Side-chain replacements in a nanobody directed at a DUF4352 protein

The target is a DUF4352 domain-containing protein from Burkholderiales.

Target sequence: MALAGLLMVAAPWVVWAQTNPAAAAEQSSSEQGVTVKVSAKSIGVAGSPWEFAVVLDTHSADLSDDLVQSATLTTDDGRTFKPTGWVGAPPGGHHREGVLAFDVPAPRPAAVELRIHRPGESAPRSFRWQL

Starting nanobody, numbered sequentially along the chain: QVQLVESGGGLVQAGGSLRLSCAASGFTSTISIAAWYRQAPGKEREWVAAIIMSDDSTRYADSVKGRFTISRDNAKNTVYLQMNSLKPEDTAVYYCNVLARNGTRRTAQYWGQGTQVTVSA

Co-folded model of the target and the binder:
């Protein structure tokens, strides 16, 4: 008779004291006076949001992006997803940081690409990860 | 039923300190990000700070860097905002926010009811 279920009732973030090993090195794109840096913080884990830390920096422009509108996540099997949220600095200013989150249902893709189409740019900035 | 309950707000004179708490309950899946937002009268809600649960990294709005610290206590299922060197411009209702997947639903931001912080000159 095992009542170990008491341990599974523990607070959610007590359960996830372990670090996510899928975190990848920061990727960077510097174009048209704006630097975009992206790090995958938690991706590929079933049942959890996929998270990308994003930093935008400029010396010459106002960072007006609505990242929920301008970002997409594309998978190697051809699916495309919009962010479910942005937690971070609002549009404006010369430095913005925050986290983009996505839901990526099964099946788990082998690779993903984050595309950010900045206002006034003809092509999206592209960041890729193998899973 | 998911619930976020803020506490620790109040009246404090400029230069003072407050610690806000946000107790989370009712989540059946992983909380990914915890954050504080604030809204002053007549203004849009603005982001203040965030903590990423996977690696405890923190992010801050420029207006609060060096003065505010976000943290968590896993044993108490609670997120804190330590606010030091308070200014009248920090006067606002402060909201706890988590980004989480609750059961089979899509990931969403969940909000508390807010706690009032008033900083007198």
């Amino acid at each position: 008779m095992a009542l170990a279920g008491l341990l599974m009732v523990a607070a959610p973030w007590v359960v996830w004291a372990q670090t996510n090993p899928a975190a990848a090195a920061e990727q960077s794109s510097s174009e048209q006076g704006v630097t975009v840096k992206v790090s995958a913080k938690s991706i590929g884990v079933a049942g959890s949001p996929w998270e990308f830390a994003v930093v935008l920096d400029t010396h010459s422009a106002d960072l007006s992006d609505d990242l929920v509108q301008s970002a997409t996540l594309t998978t190697d099997d051809g699916r495309t997803f919009k962010p479910t949220g942005w937690v971070g600095a609002p549009p404006g200013g010369h430095h913005r940081e925050g986290v983009l989150a996505f839901d990526v249902p099964a099946p788990r893709p082998a690779a993903v690409e984050l595309r950010i189409h900045r206002p006034g740019e003809s092509a999206p900035r592209s960041f890729r990860w193998q899973l | 039923q998911v619930q976020l309950v803020e506490s620790g707000g109040g009246l404090v004179q400029a230069g003072g300190s407050l610690r806000l708490s946000c107790a989370a309950s009712g989540f059946t899946s992983t909380i990914s990000i915890a954050a504080w937002y604030r809204q002053a009268p007549g203004k849009e809600r603005e982001w203040v700070a965030a903590i990423i649960m996977s690696d405890d990294s923190t992010r801050y709005a420029d207006s609060v860097k060096g003065r505010f610290t976000i943290s968590r206590d896993n044993a108490k299922n609670t997120v804190y905002l330590q606010m030091n060197s308070l200014k009248p411009e920090d006067t606002a209702v402060y909201y706890c926010n988590v980004l989480a997947r609750n059961g089979t639903r899509r990931t969403a931001q969940y909000w508390g009811q807010g706690t009032q912080v008033t900083v007198s000159a």

All structures and binding effects described here are computed predictions, and none is a laboratory measurement.

If the binder undergoes the replacement serine 29 to glycine, its complex with the target is predicted to form about as readily. Neither residue at this CDR1 position keeps hold of the target. Hydrogen bonds appear from binder Thr30 to target Ser48 and from binder Ser54 to the backbone of target Lys41, but bring no evident benefit. The starting sequence remains the working design.

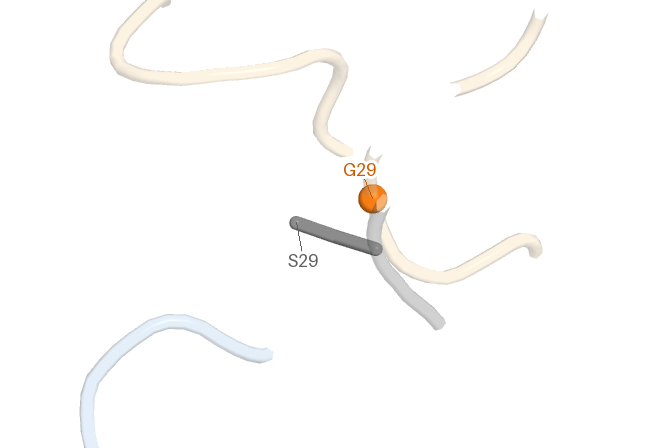
Serine 29 to glycine, with the old side chain gray and the new orange; target residues, blue in close-ups, are too distant to appear here. The close-ups each come from a single predicted structure, whose polar contacts are dashed; the text counts only contacts that most of the models share.

In this model, serine 54 to tyrosine with arginine 106 to lysine appears to leave the binder better at binding the target. In CDR2, Ser54 only grazes target Lys41 and Glu51, whereas Tyr54 rests against Lys41 and Ser42 on a target strand. Binder Asp55 also settles against that lysine. In CDR3, either residue at 106 just brushes target Asp103. The surface covered by the ring is the likelier cause, although the replacements are not tested separately. Both enter the working design.

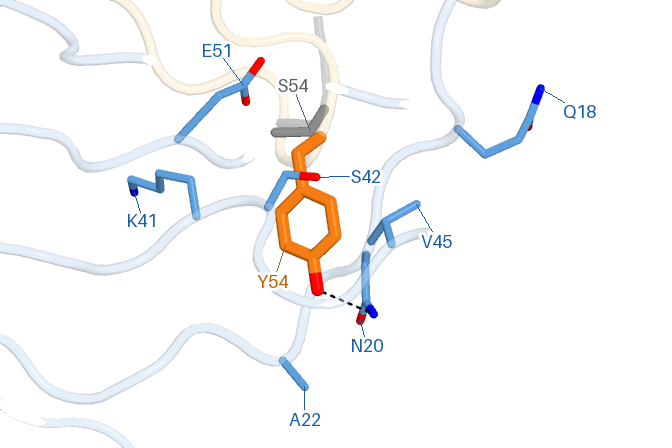
Serine 54 to tyrosine, with target residues including Lys41, Ser42 and Glu51.

Threonine 28 to serine with aspartate 55 to tyrosine is a large predicted loss for binding. Binder Thr28 has no lasting partner, but Asp55 in CDR2 forms a salt bridge with target Lys41. The mutant cannot be placed reliably on the target, so its contacts are unknown. Removing the negative charge is a plausible cause, and neither replacement is kept.

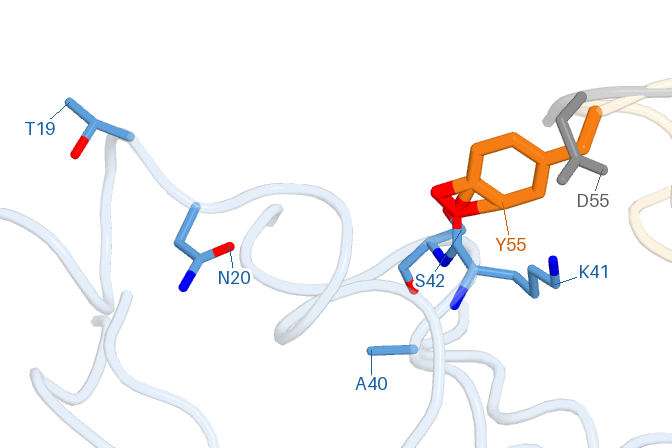
Aspartate 55 to tyrosine, near target Asn20, Lys41 and Ser42.

Modeling suggests that, upon changing alanine 100 to serine and arginine 105 to glycine, the binder gains affinity for the target. Neither CDR3 position engages the target consistently, before or after. Elsewhere, binder Ala34 meets target Trp16, and binder Tyr54 and Asp56 hydrogen-bond to the target's Ala22 backbone and Thr19, respectively, while binder Ile33 leaves target Val87. The effect may be indirect, perhaps through loop shape. Both replacements are carried forward.

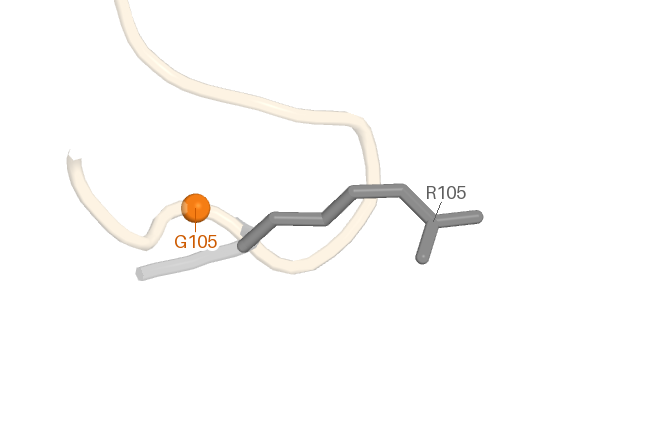
Arginine 105 to glycine, with no target residue near enough to show.

With alanine 34 to glycine and tyrosine 54 to phenylalanine, the complex is expected to form about as readily as before. Gly34 gives up the CDR1 contact that alanine makes with target Trp16. Phe54 stays against target Lys41, Ser42 and Val45 but lacks the tyrosine's links to Asn20 and Ala22. The binder moves somewhat, releasing its Ile31 from target residues 15 to 17, while its Ile33 and Leu99 gain nonpolar contacts. The ring at 54 may therefore matter more than the hydroxyl. The working design is unchanged.

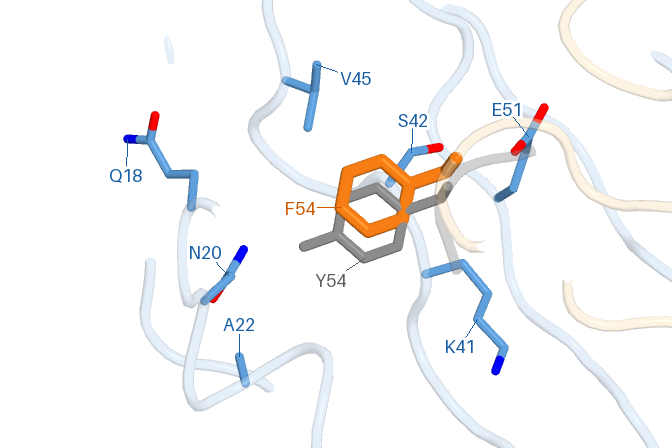
Tyrosine 54 to phenylalanine, among target Asn20, Ala22, Lys41, Ser42 and Val45.

In this model, phenylalanine 27 to leucine leaves the binder much worse at binding the target. Neither side chain holds a stable contact with the target, yet the binder repositions and its Ile31 loses target Trp16 and the backbone hydrogen bonds to target Val15 and Ala17. The preceding mutant sheds the same contacts without penalty, so they do not explain the result. Phe27 may instead support the shape of CDR1, and it is retained.

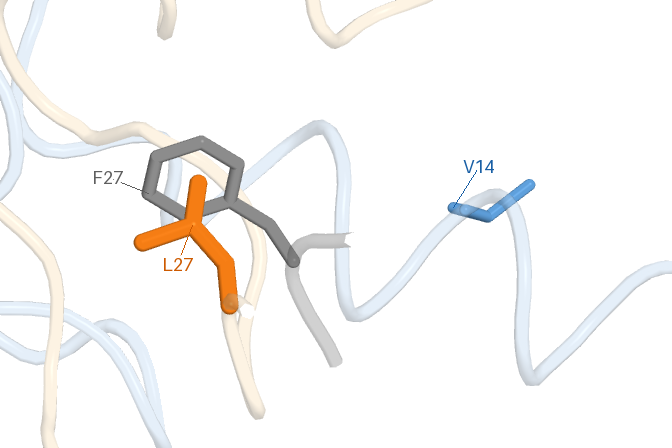
Phenylalanine 27 to leucine, with target Val14.

Serine 32 to asparagine with leucine 99 to isoleucine is a computed loss for binding. In CDR1, Asn32 still lies against target Pro49 but lacks the serine's hydrogen bond to target Glu51. In CDR3, Ile99 touches target Val87 as leucine does, and binder Thr107 gains contact with target Thr84. Either the missing hydrogen bond or the altered branching at 99 could be responsible. The pair is dropped.

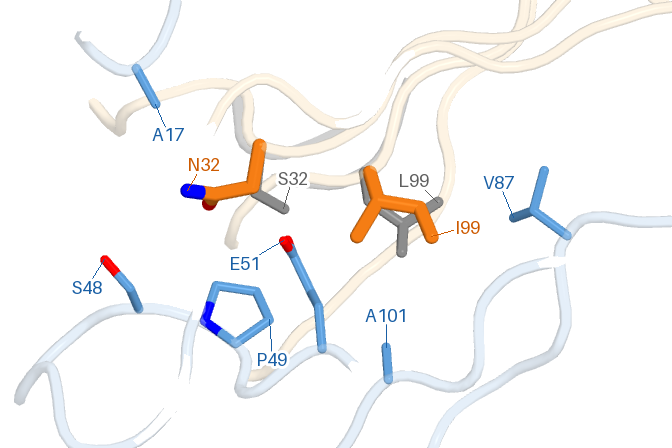
Serine 32 to asparagine and leucine 99 to isoleucine, with target Pro49, Glu51, Val87 and Ala101.

Modeling suggests that the binder gains affinity from arginine 59 to tyrosine. Arg59 in CDR2 contacts target Glu97 but holds its positive charge near target Lys41. Tyr59 keeps the contact with Glu97 and extends over target Ala53 and Val99, which suggests both relief of repulsion and better cover of a nonpolar patch. Binder Ser57 now hydrogen-bonds to target Lys41 and binder Thr30 reaches target Trp16, while binder Ala34, Met53 and Tyr54 give up some interactions with target residues 16 to 20. Tyr59 joins the working design.

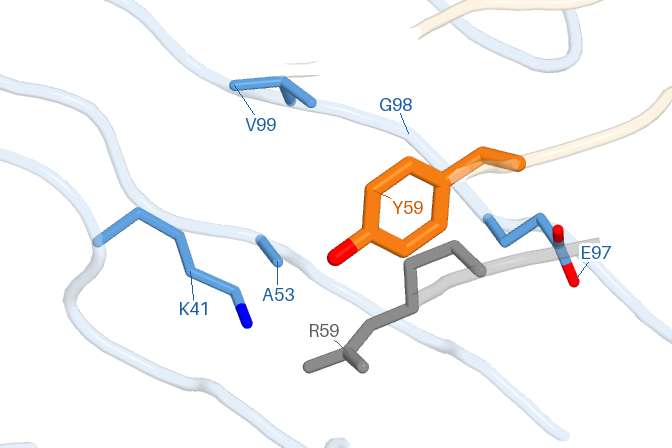
Arginine 59 to tyrosine, with target Lys41, Ala53, Glu97 and Val99.

If the binder undergoes serine 32 to phenylalanine and arginine 101 to serine, its complex is predicted to form about as readily. Phe32 trades the hydrogen bond to target Glu51 for contact across target Pro49, Glu51 and Ala101. In CDR3, Arg101 hydrogen-bonds to the backbone of target Gly47 and Ser48, whereas the short Ser101 simply touches Pro49. These hydrogen bonds thus seem replaceable, possibly because the ring compensates. The mutant is not adopted.

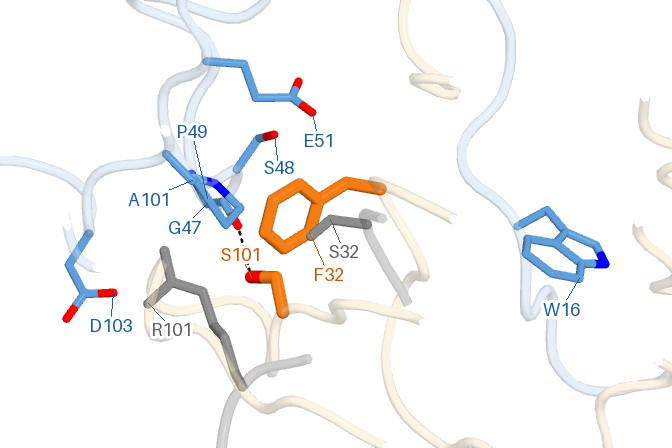
Serine 32 to phenylalanine and arginine 101 to serine, with target Gly47, Ser48, Pro49, Glu51 and Ala101.

In this model, isoleucine 33 to asparagine with methionine 53 to aspartate appears to make the binder far worse at binding. Ile33 sits against target Glu51 and Val99, and Met53 against target Trp16. The mutant docks differently: Asn33 hydrogen-bonds to Glu51 but brings a polar amide against target Val87 and Val99, while Asp53 places a negative charge near that same glutamate. Repulsion and a poor match to the valines may both contribute. Neither replacement is kept.

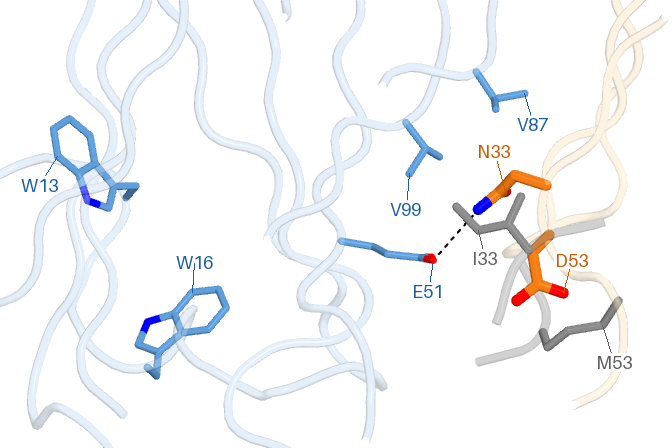
Isoleucine 33 to asparagine and methionine 53 to aspartate, with target Trp16, Glu51, Val87 and Val99.

Tyrosine 59 to asparagine with arginine 101 to tryptophan is a large predicted loss for binding. Asn59 hydrogen-bonds to target Glu97 but no longer covers target Ala53 and Val99. Trp101 spreads over target Gly47, Ser48, Pro49 and Val104 without the arginine's hydrogen bonds. Binder Lys106 gains a salt bridge to target Asp103, while binder Ser57 and Lys65 lose hydrogen bonds to target Lys41 and His95. A cost from removing the ring at 59 would fit its earlier benefit, but the tryptophan may share the blame. The working design stands.

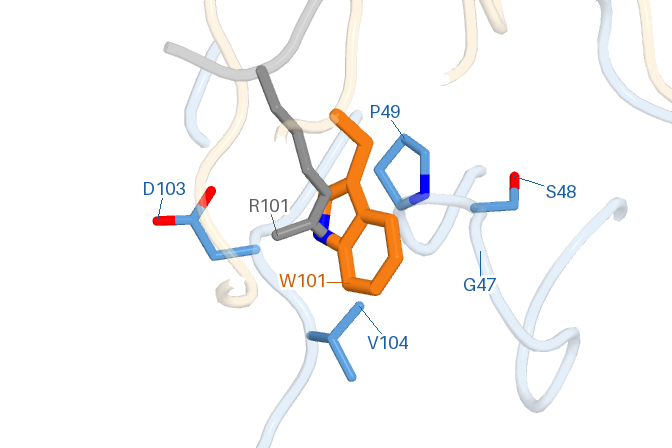
Arginine 101 to tryptophan, with target Gly47, Ser48, Pro49, Asp103 and Val104.

Modeling suggests that, upon changing alanine 50 to isoleucine, the binder loses affinity. Ala50 in CDR2 scarcely reaches target Val87, while Ile50 presses against both Val87 and Val99. Other contacts form, but binder Tyr59 loses target Val99 and binder Thr30 loses target Trp16. The larger side chain may crowd a patch that the tyrosine already covers, so its added contact comes at a neighbor's expense. Ala50 stays.

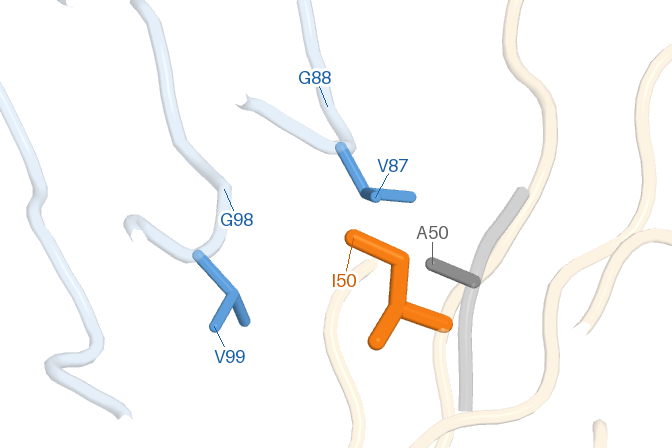
Alanine 50 to isoleucine, with target Val87, Gly88, Gly98 and Val99.

After the replacement isoleucine 52 to phenylalanine, the complex is expected to form far less readily. Ile52 in CDR2 touches both Lys41 and Val99 of the target. Phe52 keeps the lysine but exchanges the valine for the polar Ser42 and Glu51. Binder Ser32 also parts from target Pro49, and binder Tyr54 from target Lys41. The rigid ring probably fits poorly in a space suited to a branched aliphatic side chain, and Ile52 is retained.

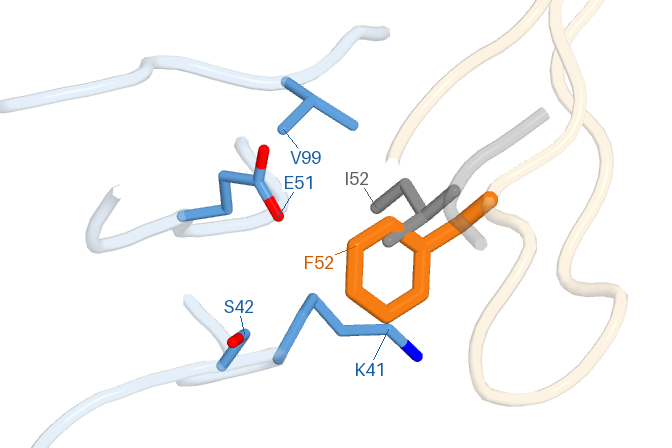
Isoleucine 52 to phenylalanine, with target Lys41, Ser42, Glu51 and Val99.

In this model, serine 32 to valine with isoleucine 33 to arginine leaves the binder much poorer at binding the target. Val32 keeps target Pro49, but its side chain cannot hydrogen-bond to target Glu51. Arg33 forms a salt bridge with that glutamate while lying across target Val87 and Val99, and the contacts lost elsewhere include that of binder Leu99 with Val87. The salt bridge may not repay the cost of a long, charged residue on a nonpolar surface, though the pair does not isolate this effect. Both replacements are discarded.

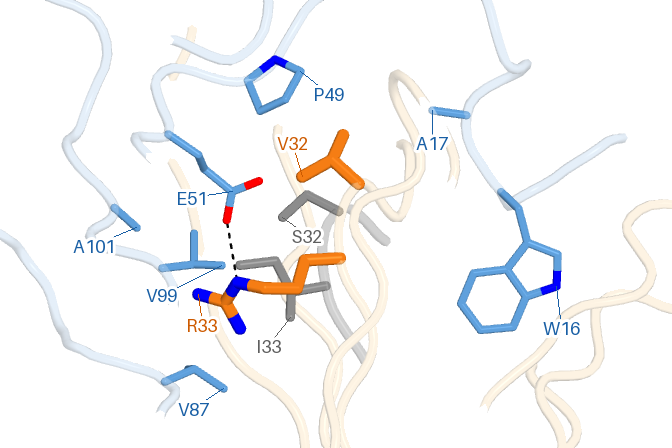
Serine 32 to valine and isoleucine 33 to arginine, with target Pro49, Glu51, Val87 and Val99.

Isoleucine 31 to leucine is predicted to be roughly binding-neutral. Ile31 in CDR1 leans on target Trp16, whereas Leu31 finds no lasting partner. The binder settles into an altered position, and its Thr30 and Met53 also leave the tryptophan. Contact with this target residue therefore seems to contribute little. The working design keeps Ile31.

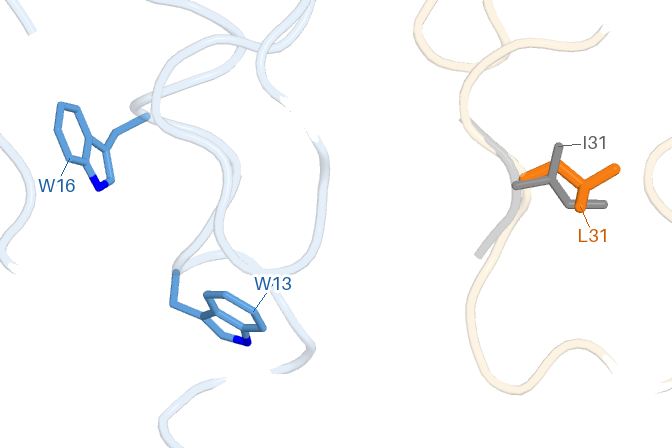
Isoleucine 31 to leucine, with target Trp13 and Trp16.

Modeling suggests that the binder loses affinity with aspartate 55 to serine and threonine 107 to serine. Ser55 still touches target Lys41 but cannot form the salt bridge. In CDR3, Ser107 preserves the hydrogen bonds to target Asp103 but, lacking the threonine's methyl group, loses target Pro49. Binder Tyr54 also leaves the lysine, and binder Leu99 moves from target Val87 to Pro49. The missing charge, the missing methyl or both could account for the outcome, and neither replacement is carried forward.

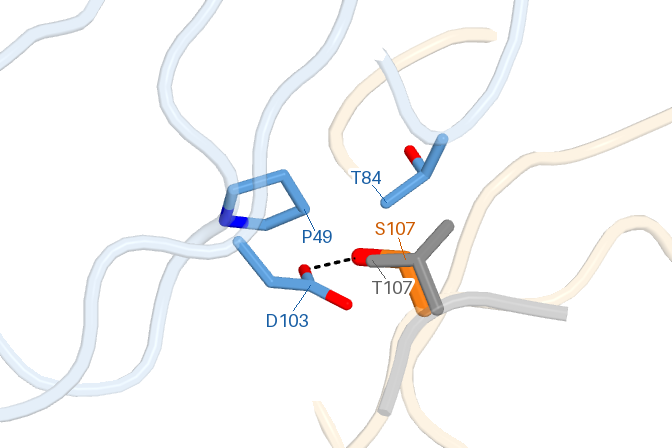
Threonine 107 to serine, with target Pro49, Thr84 and Asp103.

If the binder undergoes serine 32 to glycine and aspartate 55 to phenylalanine, its complex is predicted to form much less readily. Gly32 only skims target Pro49 and Glu51, the serine's partners. Phe55 lies against target Ala17, Lys41 and Ser42 without a salt bridge, and the binder slides, drawing its Tyr54 off the lysine. The result agrees with a role for the charge at 55, although each mutant lacking that charge carries a second replacement. This pair is set aside.

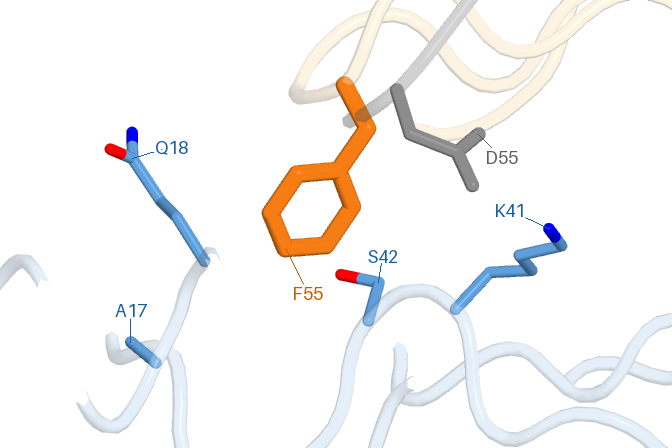
Aspartate 55 to phenylalanine, with target Ala17, Gln18, Lys41 and Ser42.

In this model, isoleucine 31 to leucine with isoleucine 33 to valine appears to leave the binder no better or worse at binding. As with Leu31 alone, the binder moves and its residues 30, 31 and 53 release target Trp16. Val33 stays against target Glu51 and touches target Val87 in place of Val99, which suggests that a smaller aliphatic residue can serve here. The working design does not change.

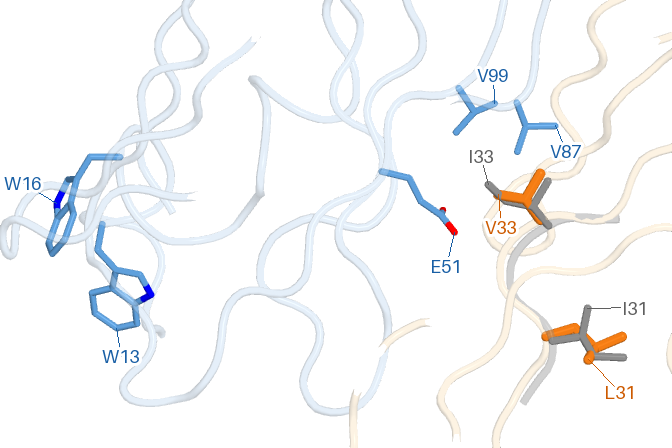
Isoleucine 31 to leucine and isoleucine 33 to valine, with target Trp16, Glu51, Val87 and Val99.

The best design overall carries serine 54 to tyrosine, arginine 59 to tyrosine, alanine 100 to serine, arginine 105 to glycine and arginine 106 to lysine. It is predicted to bind far better than the starting nanobody, and its interface is modeled with confidence.

Final sequence: QVQLVESGGGLVQAGGSLRLSCAASGFTSTISIAAWYRQAPGKEREWVAAIIMYDDSTYYADSVKGRFTISRDNAKNTVYLQMNSLKPEDTAVYYCNVLSRNGTGKTAQYWGQGTQVTVSA

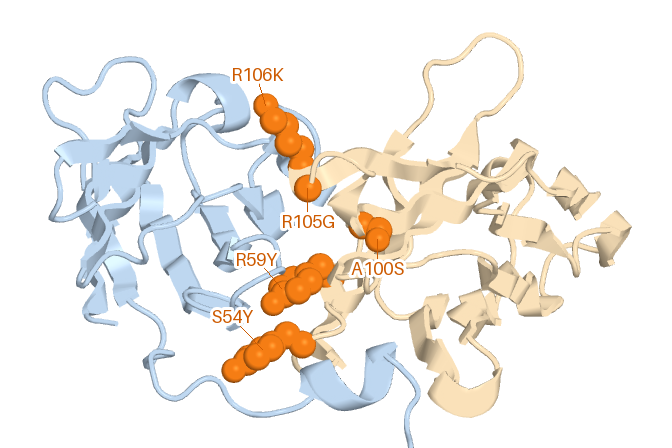
The final complex, with the target pale blue, the binder pale orange and side chains that differ from the start as orange spheres.

The predictions favor a binder whose CDR2 surrounds target Lys41 and covers the nonpolar strand surface beside it. That means a branched aliphatic Ile52, an aromatic ring at 54, probably a negative charge at 55, and a tyrosine at 59 lying over target Ala53, Glu97 and Val99. Position 50 does better with alanine than isoleucine, and position 33 suits isoleucine or valine next to target Val87 and Val99. Binder Thr107 links target Pro49 and Asp103, and binder Phe27 is worth keeping despite its lack of steady contact. Framework Trp47 and Lys65 also meet the target, at Gly88 and Ala89 and at His95 and Glu97 respectively, but their importance is untested.

The predictions allow more freedom around target Trp16, and at binder positions 32 and 101, where phenylalanine and serine are tolerated together. They disfavor added bulk at binder positions 50 and 52 and a positive charge beside target Lys41. On the weaker evidence of paired replacements, they also disfavor removing the binder's Asp55, placing an acid near target Glu51, and putting a polar or charged side chain at binder position 33, even when it forms a new hydrogen bond or salt bridge.